The surface we are looking at belongs to a copper export regulator from Actinomycetes. It is a mostly helical patch, with exposed arginines beside a methionine and a tyrosine on one part and aspartates on another. The binder covering it was a minibinder of 78 residues in three helices.

The target had this sequence: MLIGELAERVGTSARMLRYYEQQGLVRSRRSANGYRVYDEHEVDVVRKIRDLLELGFDLADTQPFVTCLRGGNGSGDECPESVESLRRKLAEIDDAIARLGAARRHLTDRIDAVTGPPPKCAFTC

The binder began as: SMPELREALSALLQAFYRFLEENDEDDEEDEALYAEFGETFMKAKATEDEGEIIYYMKKAQAILEELQRRAAARKAAQ

Computed backbone of the complex, before any changes:
């Protein structure tokens, strides 16, 4: 398929696909007329990349998953390097959740301090 | 501080991806700038020295701004 069809099927731009190819993640060959031609397998590769980017991975961090997927290993998550990368991302997300949780508690305390029961001087202040 | 620099670096990368998603027209110079952005960004990510992070981040940002300027110029010429 040509780059325009691939972009439409995976929901991205042709420019993004050329960038993925420049980074060594997506593969193409040239037609007799010089157009980039992509195999059906590249749909799965691009979808994998985009799923990982949605989880907050950098594009370079997707390489182990792409290599794993091209090796015929299911979804590309099953290789040791893929599992290690998932664990690192999970730790980053857990850390971010802890920081947001602390901020949420801080705001709750501040709101409670000004909307909770009035001080004992409510009758004489 | 290091957490603030890492957040800024992430935001820069997201802005670059958004640019690539929203802009389909380019030329050979744009493709060279994509490569230069990628290389520069990787240098910023690979170091733990805050001064080097700032240096490479500013360089990568200038590349993105040049890409944005070039895209705007092409759109105005249509």
């Amino acid at each position: 398929m040509l780059i325009g069809e691939l972009a439409e099927r995976v929901g991205t731009s042709a420019r993004m696909l050329r960038y993925y190819e420049q980074q060594g993640l997506v593969r193409s060959r040239r037609s007799a007329n010089g157009y980039r031609v992509y195999d059906e397998h590249e749909v799965d590769v691009v979808r994998k990349i985009r799923d990982l980017l949605e989880l907050g991975f950098d594009l370079a961090d997707t390489q182990p998953f792409v290599t794993c997927l091209r090796g015929g290993n299911g979804s590309g998550d099953e290789c040791p390097e893929s599992v290690e990368s998932l664990r690192r991302k999970l730790a980053e997300i857990d850390d971010a959740i802890a920081r947001l949780g602390a901020a949420r508690r801080h705001l709750t305390d501040r709101i409670d301090a000004v909307t909770g029961p009035p001080p004992k001087c409510a009758f004489t202040c | 501080s290091m957490p603030e620099l890492r957040e800024a670096l992430s935001a820069l990368l997201q802005a670059f991806y958004r640019f690539l998603e929203e802009n389909d027209e380019d030329d050979e110079e744009d493709e060279a700038l994509y490569a230069e952005f990628g290389e520069t960004f990787m240098k910023a990510k690979a170091t733990e020295d805050e001064g080097e992070i700032i240096y490479y981040m500013k360089k990568a940002q200038a590349i993105l701004e040049e890409l944005q300027r070039r895209a705007a110029a092409r759109k105005a010429a249509q």

Every structure and outcome here came from computation, and none was measured by experiment.

In the starting model, the binder's first helix laid F16, Y17, F19 and L20 across the target's R15, M16 and Y19. The following loop and second helix brought acidic side chains to the target's arginines, while binder K45 paired with target D58 and D61. Each candidate made substitutions in the running best binder and was compared with it.

We begin with D to S at position 26, which weakened predicted binding. This loop aspartate had formed salt bridges with the target's R15 and R18, and serine has no charge to offer them. The candidate could not be placed reliably on the target, so that explanation remained an inference.

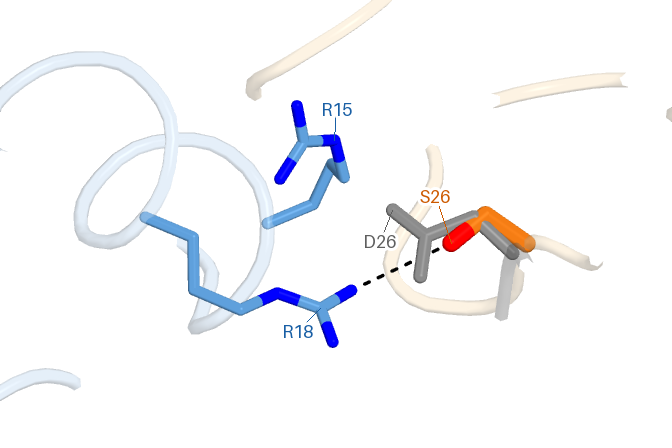
D to S at position 26 beside target R15 and R18, with the old side chain gray, the new one orange and the target's residues blue. These views use one predicted model apiece and draw its polar contacts as dashes; the text goes by what most predictions agree on, which may be fewer bonds.

Next came F to L at position 16, D to N at position 24 and D to Y at position 30. Predicted affinity worsened. Binder F16 had rested on target Y19, D24 had grazed target R15, and D30 had made no lasting contact. With no trustworthy pose, the loss could not be traced to any one substitution.

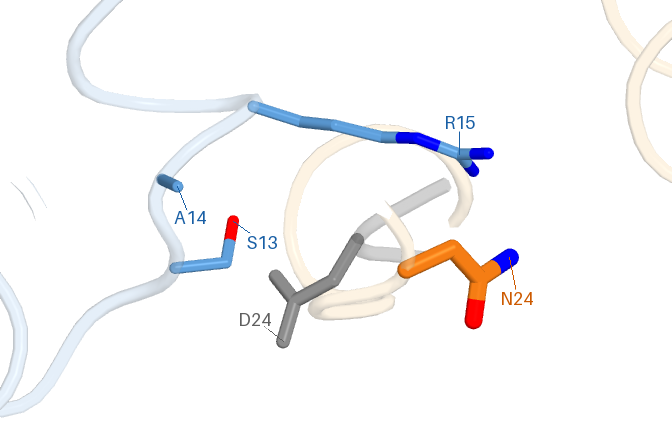
D to N at position 24, near target S13, A14 and R15.

Computed affinity after L to Y at position 13 turned out lower. The leucine, in the first helix, had packed against target D58. A bulky ring may have fitted poorly there, though the model left its placement uncertain.

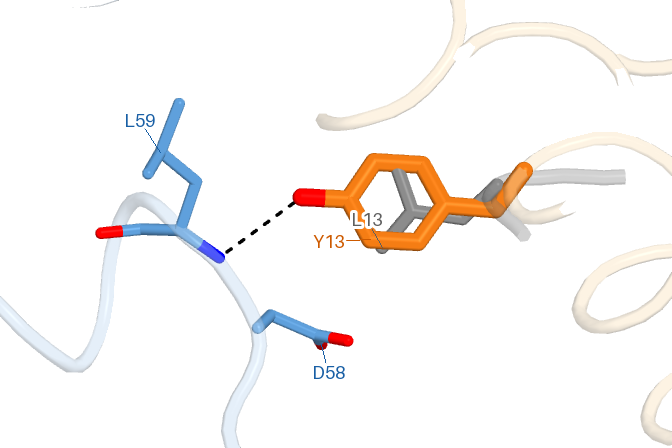
L to Y at position 13, with target D58 and L59.

Combining F to I at position 19, D to N at position 24 and E to K at position 31 greatly weakened predicted binding. Binder F19 had leaned on target R15, which D24 only brushed. In the second helix, E31 had made a salt bridge to target R18 and a backbone hydrogen bond to target Q22. A lysine facing an arginine was a plausible source of repulsion, but it was not tested alone, and no dependable pose emerged.

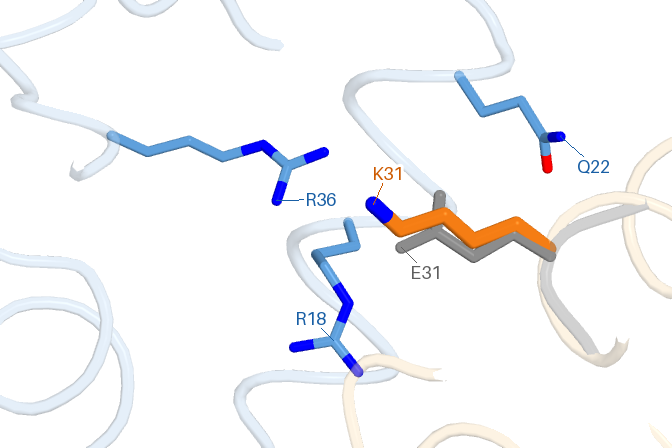
E to K at position 31, laid onto the earlier design's pose, with target R18, Q22 and R36.

Then came E to F at position 21, and modelled affinity fell. This first-helix glutamate had hydrogen-bonded to target T12, packed against T12 and M16, and paired with target R50. Phenylalanine can supply neither polar interaction, which probably mattered, although its own contacts were unresolved.

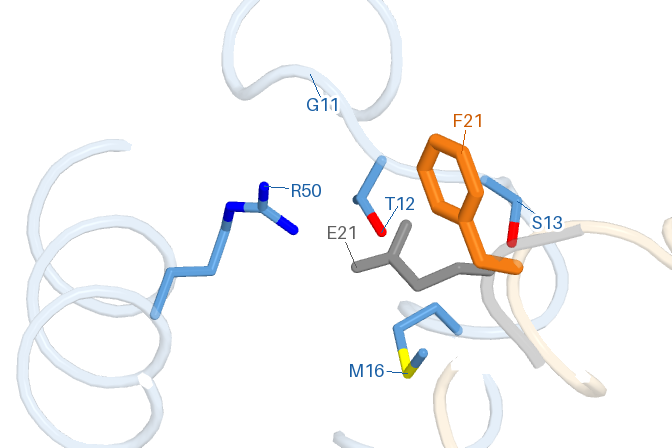
E to F at position 21, among target T12, S13, M16 and R50.

Predicted affinity following Q to R at position 14 and M to E at position 42 turned out higher, and this candidate replaced the starting design as the running best. Position 14 had no steady contact before or after, while position 42 went from packing against target A60 to scarcely reaching it. The contacts did not explain the gain.

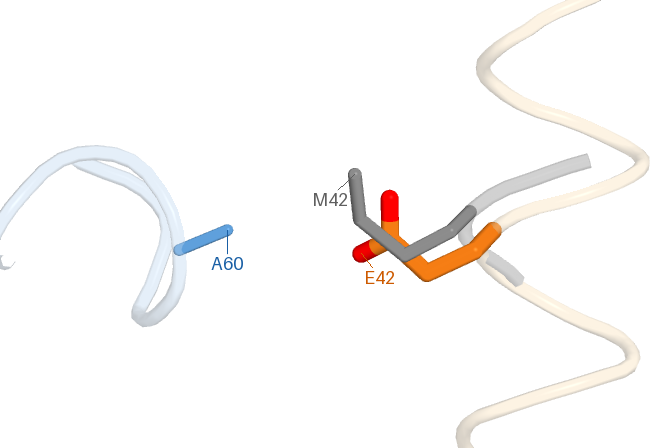
M to E at position 42, next to target A60.

On this new background, D to S at position 26 weakened computed binding. Salt bridges to target R15 and R18 gave way to a hydrogen bond with R18. Elsewhere, binder E7 gained a salt bridge to target R99, and binder F19 lost a backbone hydrogen bond to R15. In this setting, the loop's charge seemed to be useful.

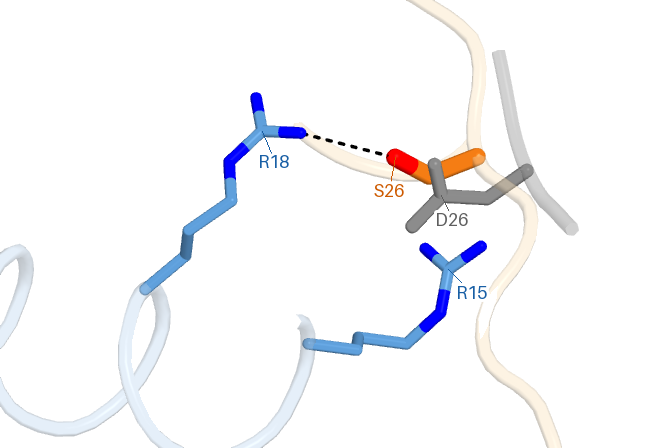
D to S at position 26, facing target R15 and R18.

The next candidate carried Y to E at position 34. Predicted affinity improved greatly, and the substitution was kept. The tyrosine, in the second helix, had hydrogen-bonded to target R15 and packed against R15 and Y19. Glutamate still lay against Y19 but made a salt bridge with R15, suggesting that this arginine preferred a charged partner here. Binder D24 also settled against target S13 and A14, hydrogen-bonding to the latter's backbone, while binder F19 lost a backbone hydrogen bond to R15.

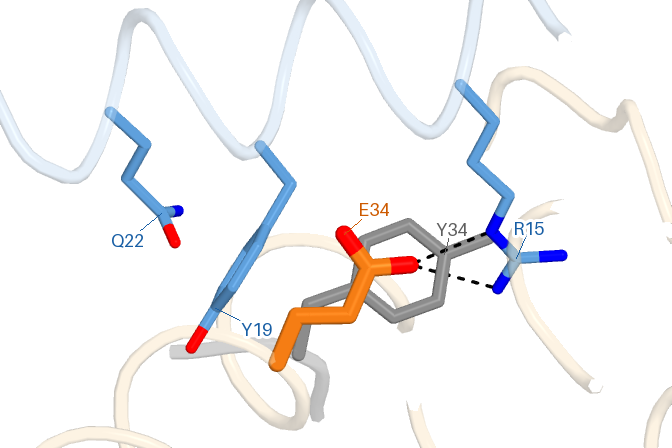
Y to E at position 34, with target R15, Y19 and Q22.

After L to V at position 13, D to S at position 26 and E to P at position 50, modelled affinity came out higher, and all three were carried forward. The shorter valine let go of target D58, which binder F41 now contacted. Serine exchanged a salt bridge with target R18 for a hydrogen bond and packed against target R15. Position 50, in the third helix, made no steady contact either way. Why was a serine that had twice hurt now acceptable? Perhaps binder E34 had taken over pairing with R15, or perhaps the other substitutions outweighed its cost.

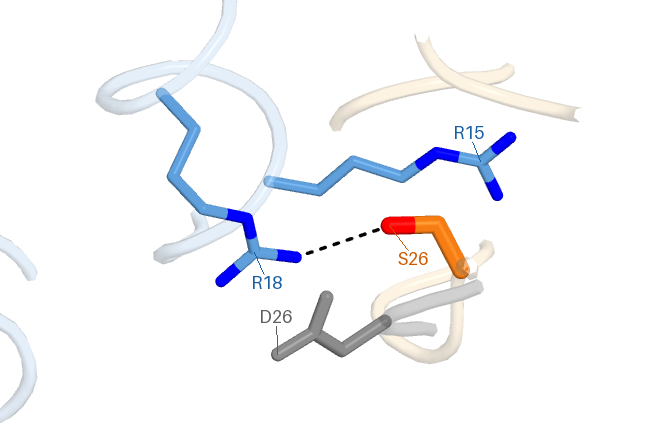
D to S at position 26, alongside target R15 and R18.

The reversal of E to M at position 42 left predicted binding about unchanged, so the glutamate stayed. Methionine recovered its packing against target A60 to no clear benefit. That hinted that the earlier gain owed more to binder R14, though the background had since changed.

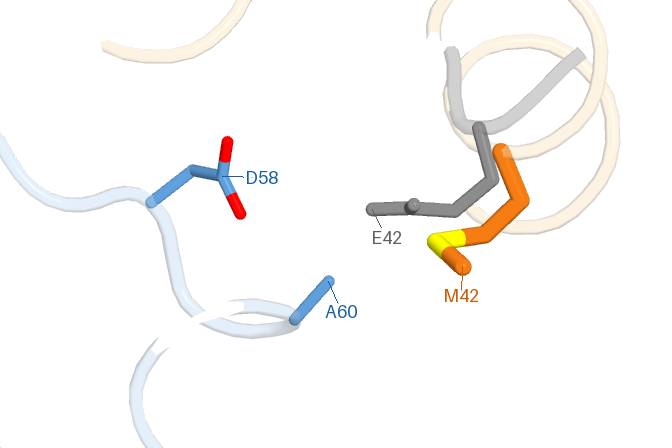
E to M at position 42, near target D58 and A60.

We come to F to I at position 16. Computed affinity worsened. The phenylalanine had packed against target Y19, whereas isoleucine held no contact, and new packing of binder Y17 on target L53 and binder E21 on target T12 did not compensate. The ring's reach was probably what counted.

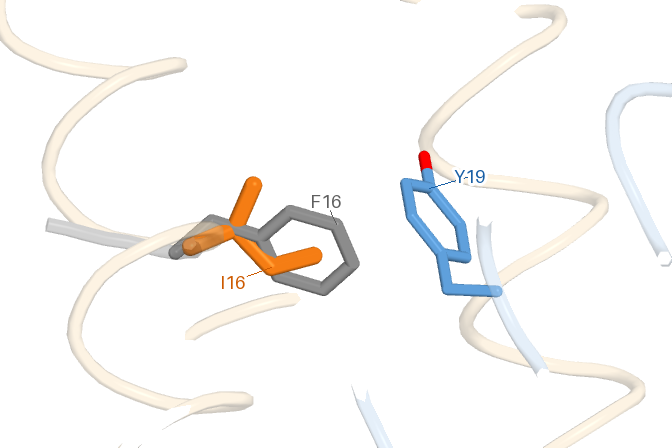
F to I at position 16, beside target Y19.

Expected affinity following P to D at position 3, L to Q at position 20 and F to K at position 41 turned out lower. Aspartate largely gave up the proline's contact with target R99. Glutamine kept the leucine's contacts but put a polar amide against target M16 and Y19, and lysine added a salt bridge to target D58. Meanwhile, binder R14 and Y17 lost hydrogen bonds to the target backbone at L53 and L59, respectively. No single cause was isolated, but a new salt bridge clearly did not guarantee a gain.

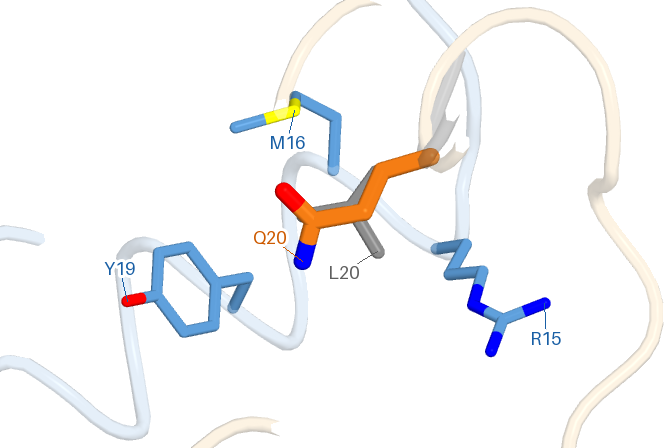
L to Q at position 20, with target R15, M16 and Y19.

Together, L to F at position 20 and D to S at position 24 sharply weakened predicted binding. Phenylalanine touched the same residues as leucine, but serine lost the hydrogen bonds to target A14, R15 and R18. Binder E21 also lost its bond to target T12 and its packing on M16, and binder R14 its bond to target L53. The larger ring may have displaced the first helix, though the loop substitution could have contributed.

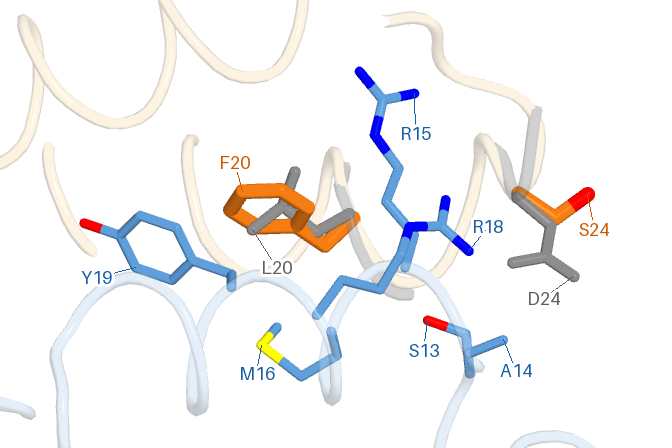
L to F at position 20 and D to S at position 24, with target A14, R15, M16, R18 and Y19.

Another candidate brought E to V at position 7, S to E at position 26 and E to D at position 31. Modelled affinity held about level, and the running best stood. Valine lost the salt bridge to target R99, and the shorter acid at position 31 lost the one to target R18 while keeping its backbone bond to Q22. The new E26 packed against R18, and the backbone bond from binder E25 moved from R15 to R18. Those salt bridges were apparently either dispensable or offset by the loop's adjustment.

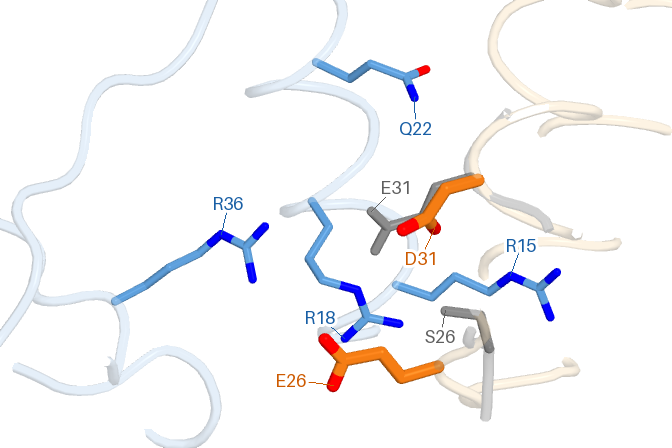
S to E at position 26 and E to D at position 31, with target R15, R18 and Q22.

Predicted affinity after D to P at position 24 turned out much the same, and the aspartate was retained. Proline gave up the hydrogen bonds to target A14, R15 and R18 and only skimmed the arginines. Those bonds thus seemed to add little, which cast more suspicion on the phenylalanine tried at position 20.

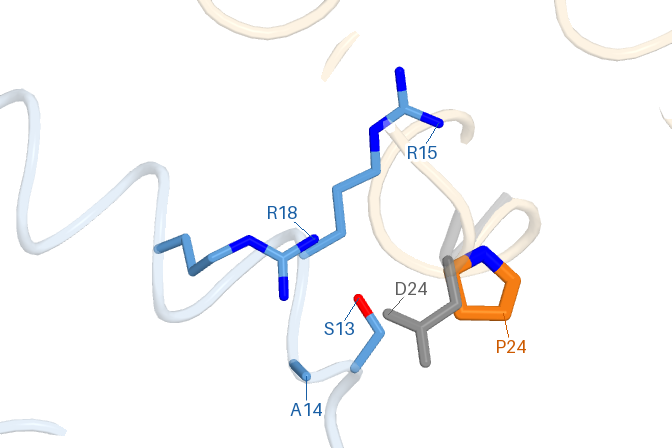
D to P at position 24, near target S13, A14, R15 and R18.

The substitution of E to L at position 34 greatly weakened computed binding. Leucine lost the salt bridge to target R15 and the packing on Y19, and binder E31 lost its bond to target Q22, although binder E21 gained packing on target T12. With both tyrosine and leucine far behind glutamate, negative charge was the likeliest advantage at this position.

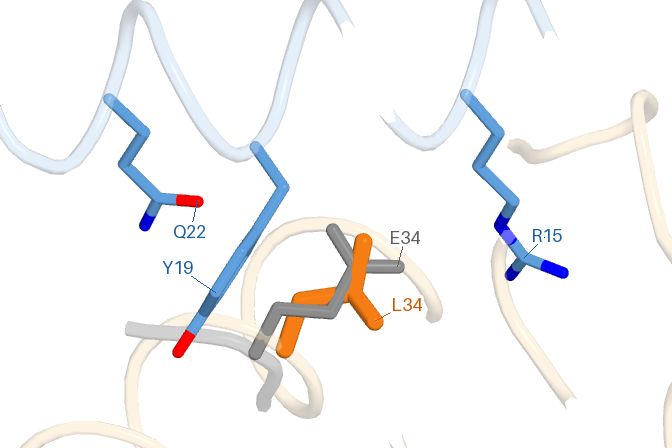
E to L at position 34, with target R15, Y19 and Q22.

Then came F to I at position 16, S to D at position 26 and L to D at position 67. Predicted affinity dropped steeply. Binder D26 formed a salt bridge with target R18, and D67 formed one with target R15, which the leucine had hardly reached. But isoleucine again lost target Y19, as did binder L20, while binder F19 came off R15. Binder Y17 gained packing on Y19 but lost its bond to target L59. The added charges apparently could not replace that disrupted packing, and an aspartate may also have destabilized the third helix.

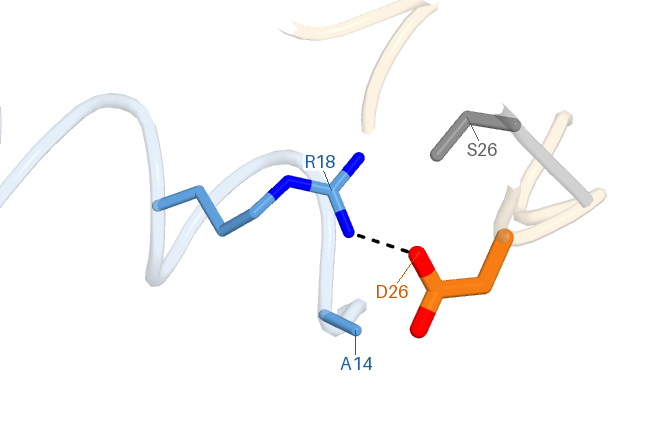
S to D at position 26, with the old binder laid onto the new pose, near target A14 and R18.

Modelled affinity following A to R at position 73 proved about unchanged, and the substitution was not kept. Neither side chain at this third-helix position steadily engaged the target.

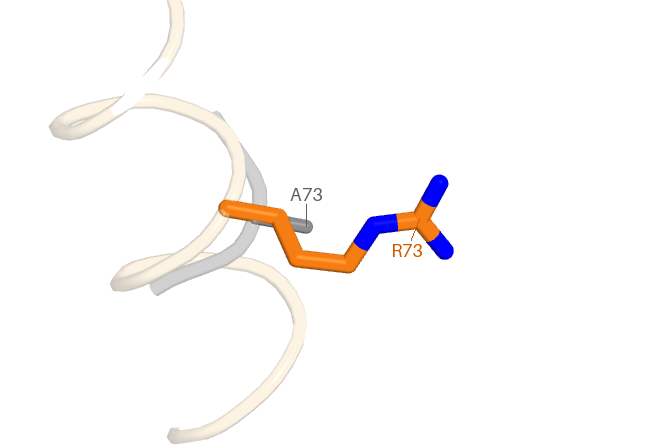
A to R at position 73, with no target residue close enough to draw.

The substitution of G to A at position 51 left predicted binding essentially where it was, and the glycine stayed. Alanine generally suits a helix better, but neither residue held a contact with the target.

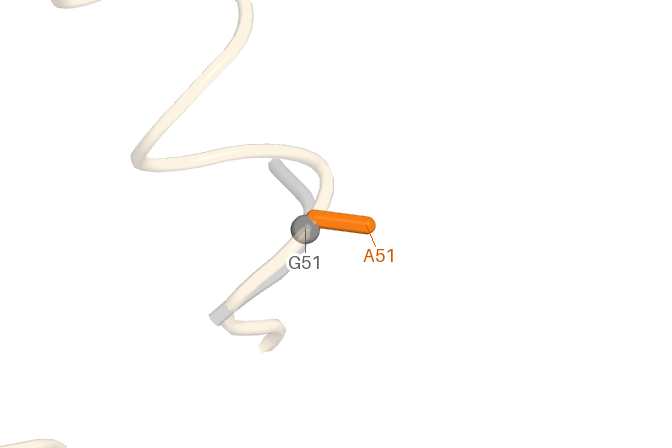
G to A at position 51, with no target residue near enough to show.

The best design overall was therefore the ninth candidate, with predicted binding far better than at the start. It carried L to V at position 13, Q to R at position 14, D to S at position 26, Y to E at position 34, M to E at position 42 and E to P at position 50, and its interface was modelled with confidence.

Its sequence was: SMPELREALSALVRAFYRFLEENDESDEEDEALEAEFGETFEKAKATEDPGEIIYYMKKAQAILEELQRRAAARKAAQ

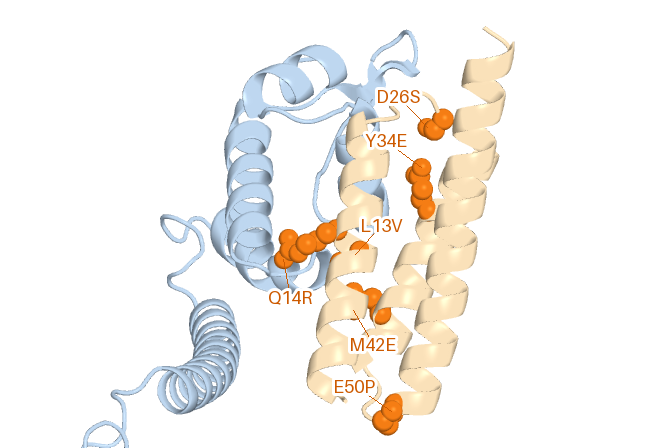
The whole final complex, with the target pale blue, the binder pale orange and the side chains that differ from the start as orange spheres.

So what did this target want from a binder? Most clearly, the predictions favored a glutamate at position 34, paired with target R15 and lying against Y19. Beside it, they favored a hydrophobic face on the first helix, with an aromatic ring at position 16 and, on less direct evidence, a leucine at position 20. They also preferred glutamate to phenylalanine at position 21, facing target T12 and R50. Binder Y17, F19, E31 and K45 kept their main contacts in the best design, though none was tested alone.

The predictions were tolerant at positions 24, 42, 51 and 73, and the choice at position 26 appeared to depend on its surroundings. They disfavored an uncharged residue at position 34, a smaller aliphatic one at 16, a tyrosine at 13 and, probably, a positive charge at 31. Finally, they gave no reward to candidates that gained salt bridges while loosening the first helix's hold on the target.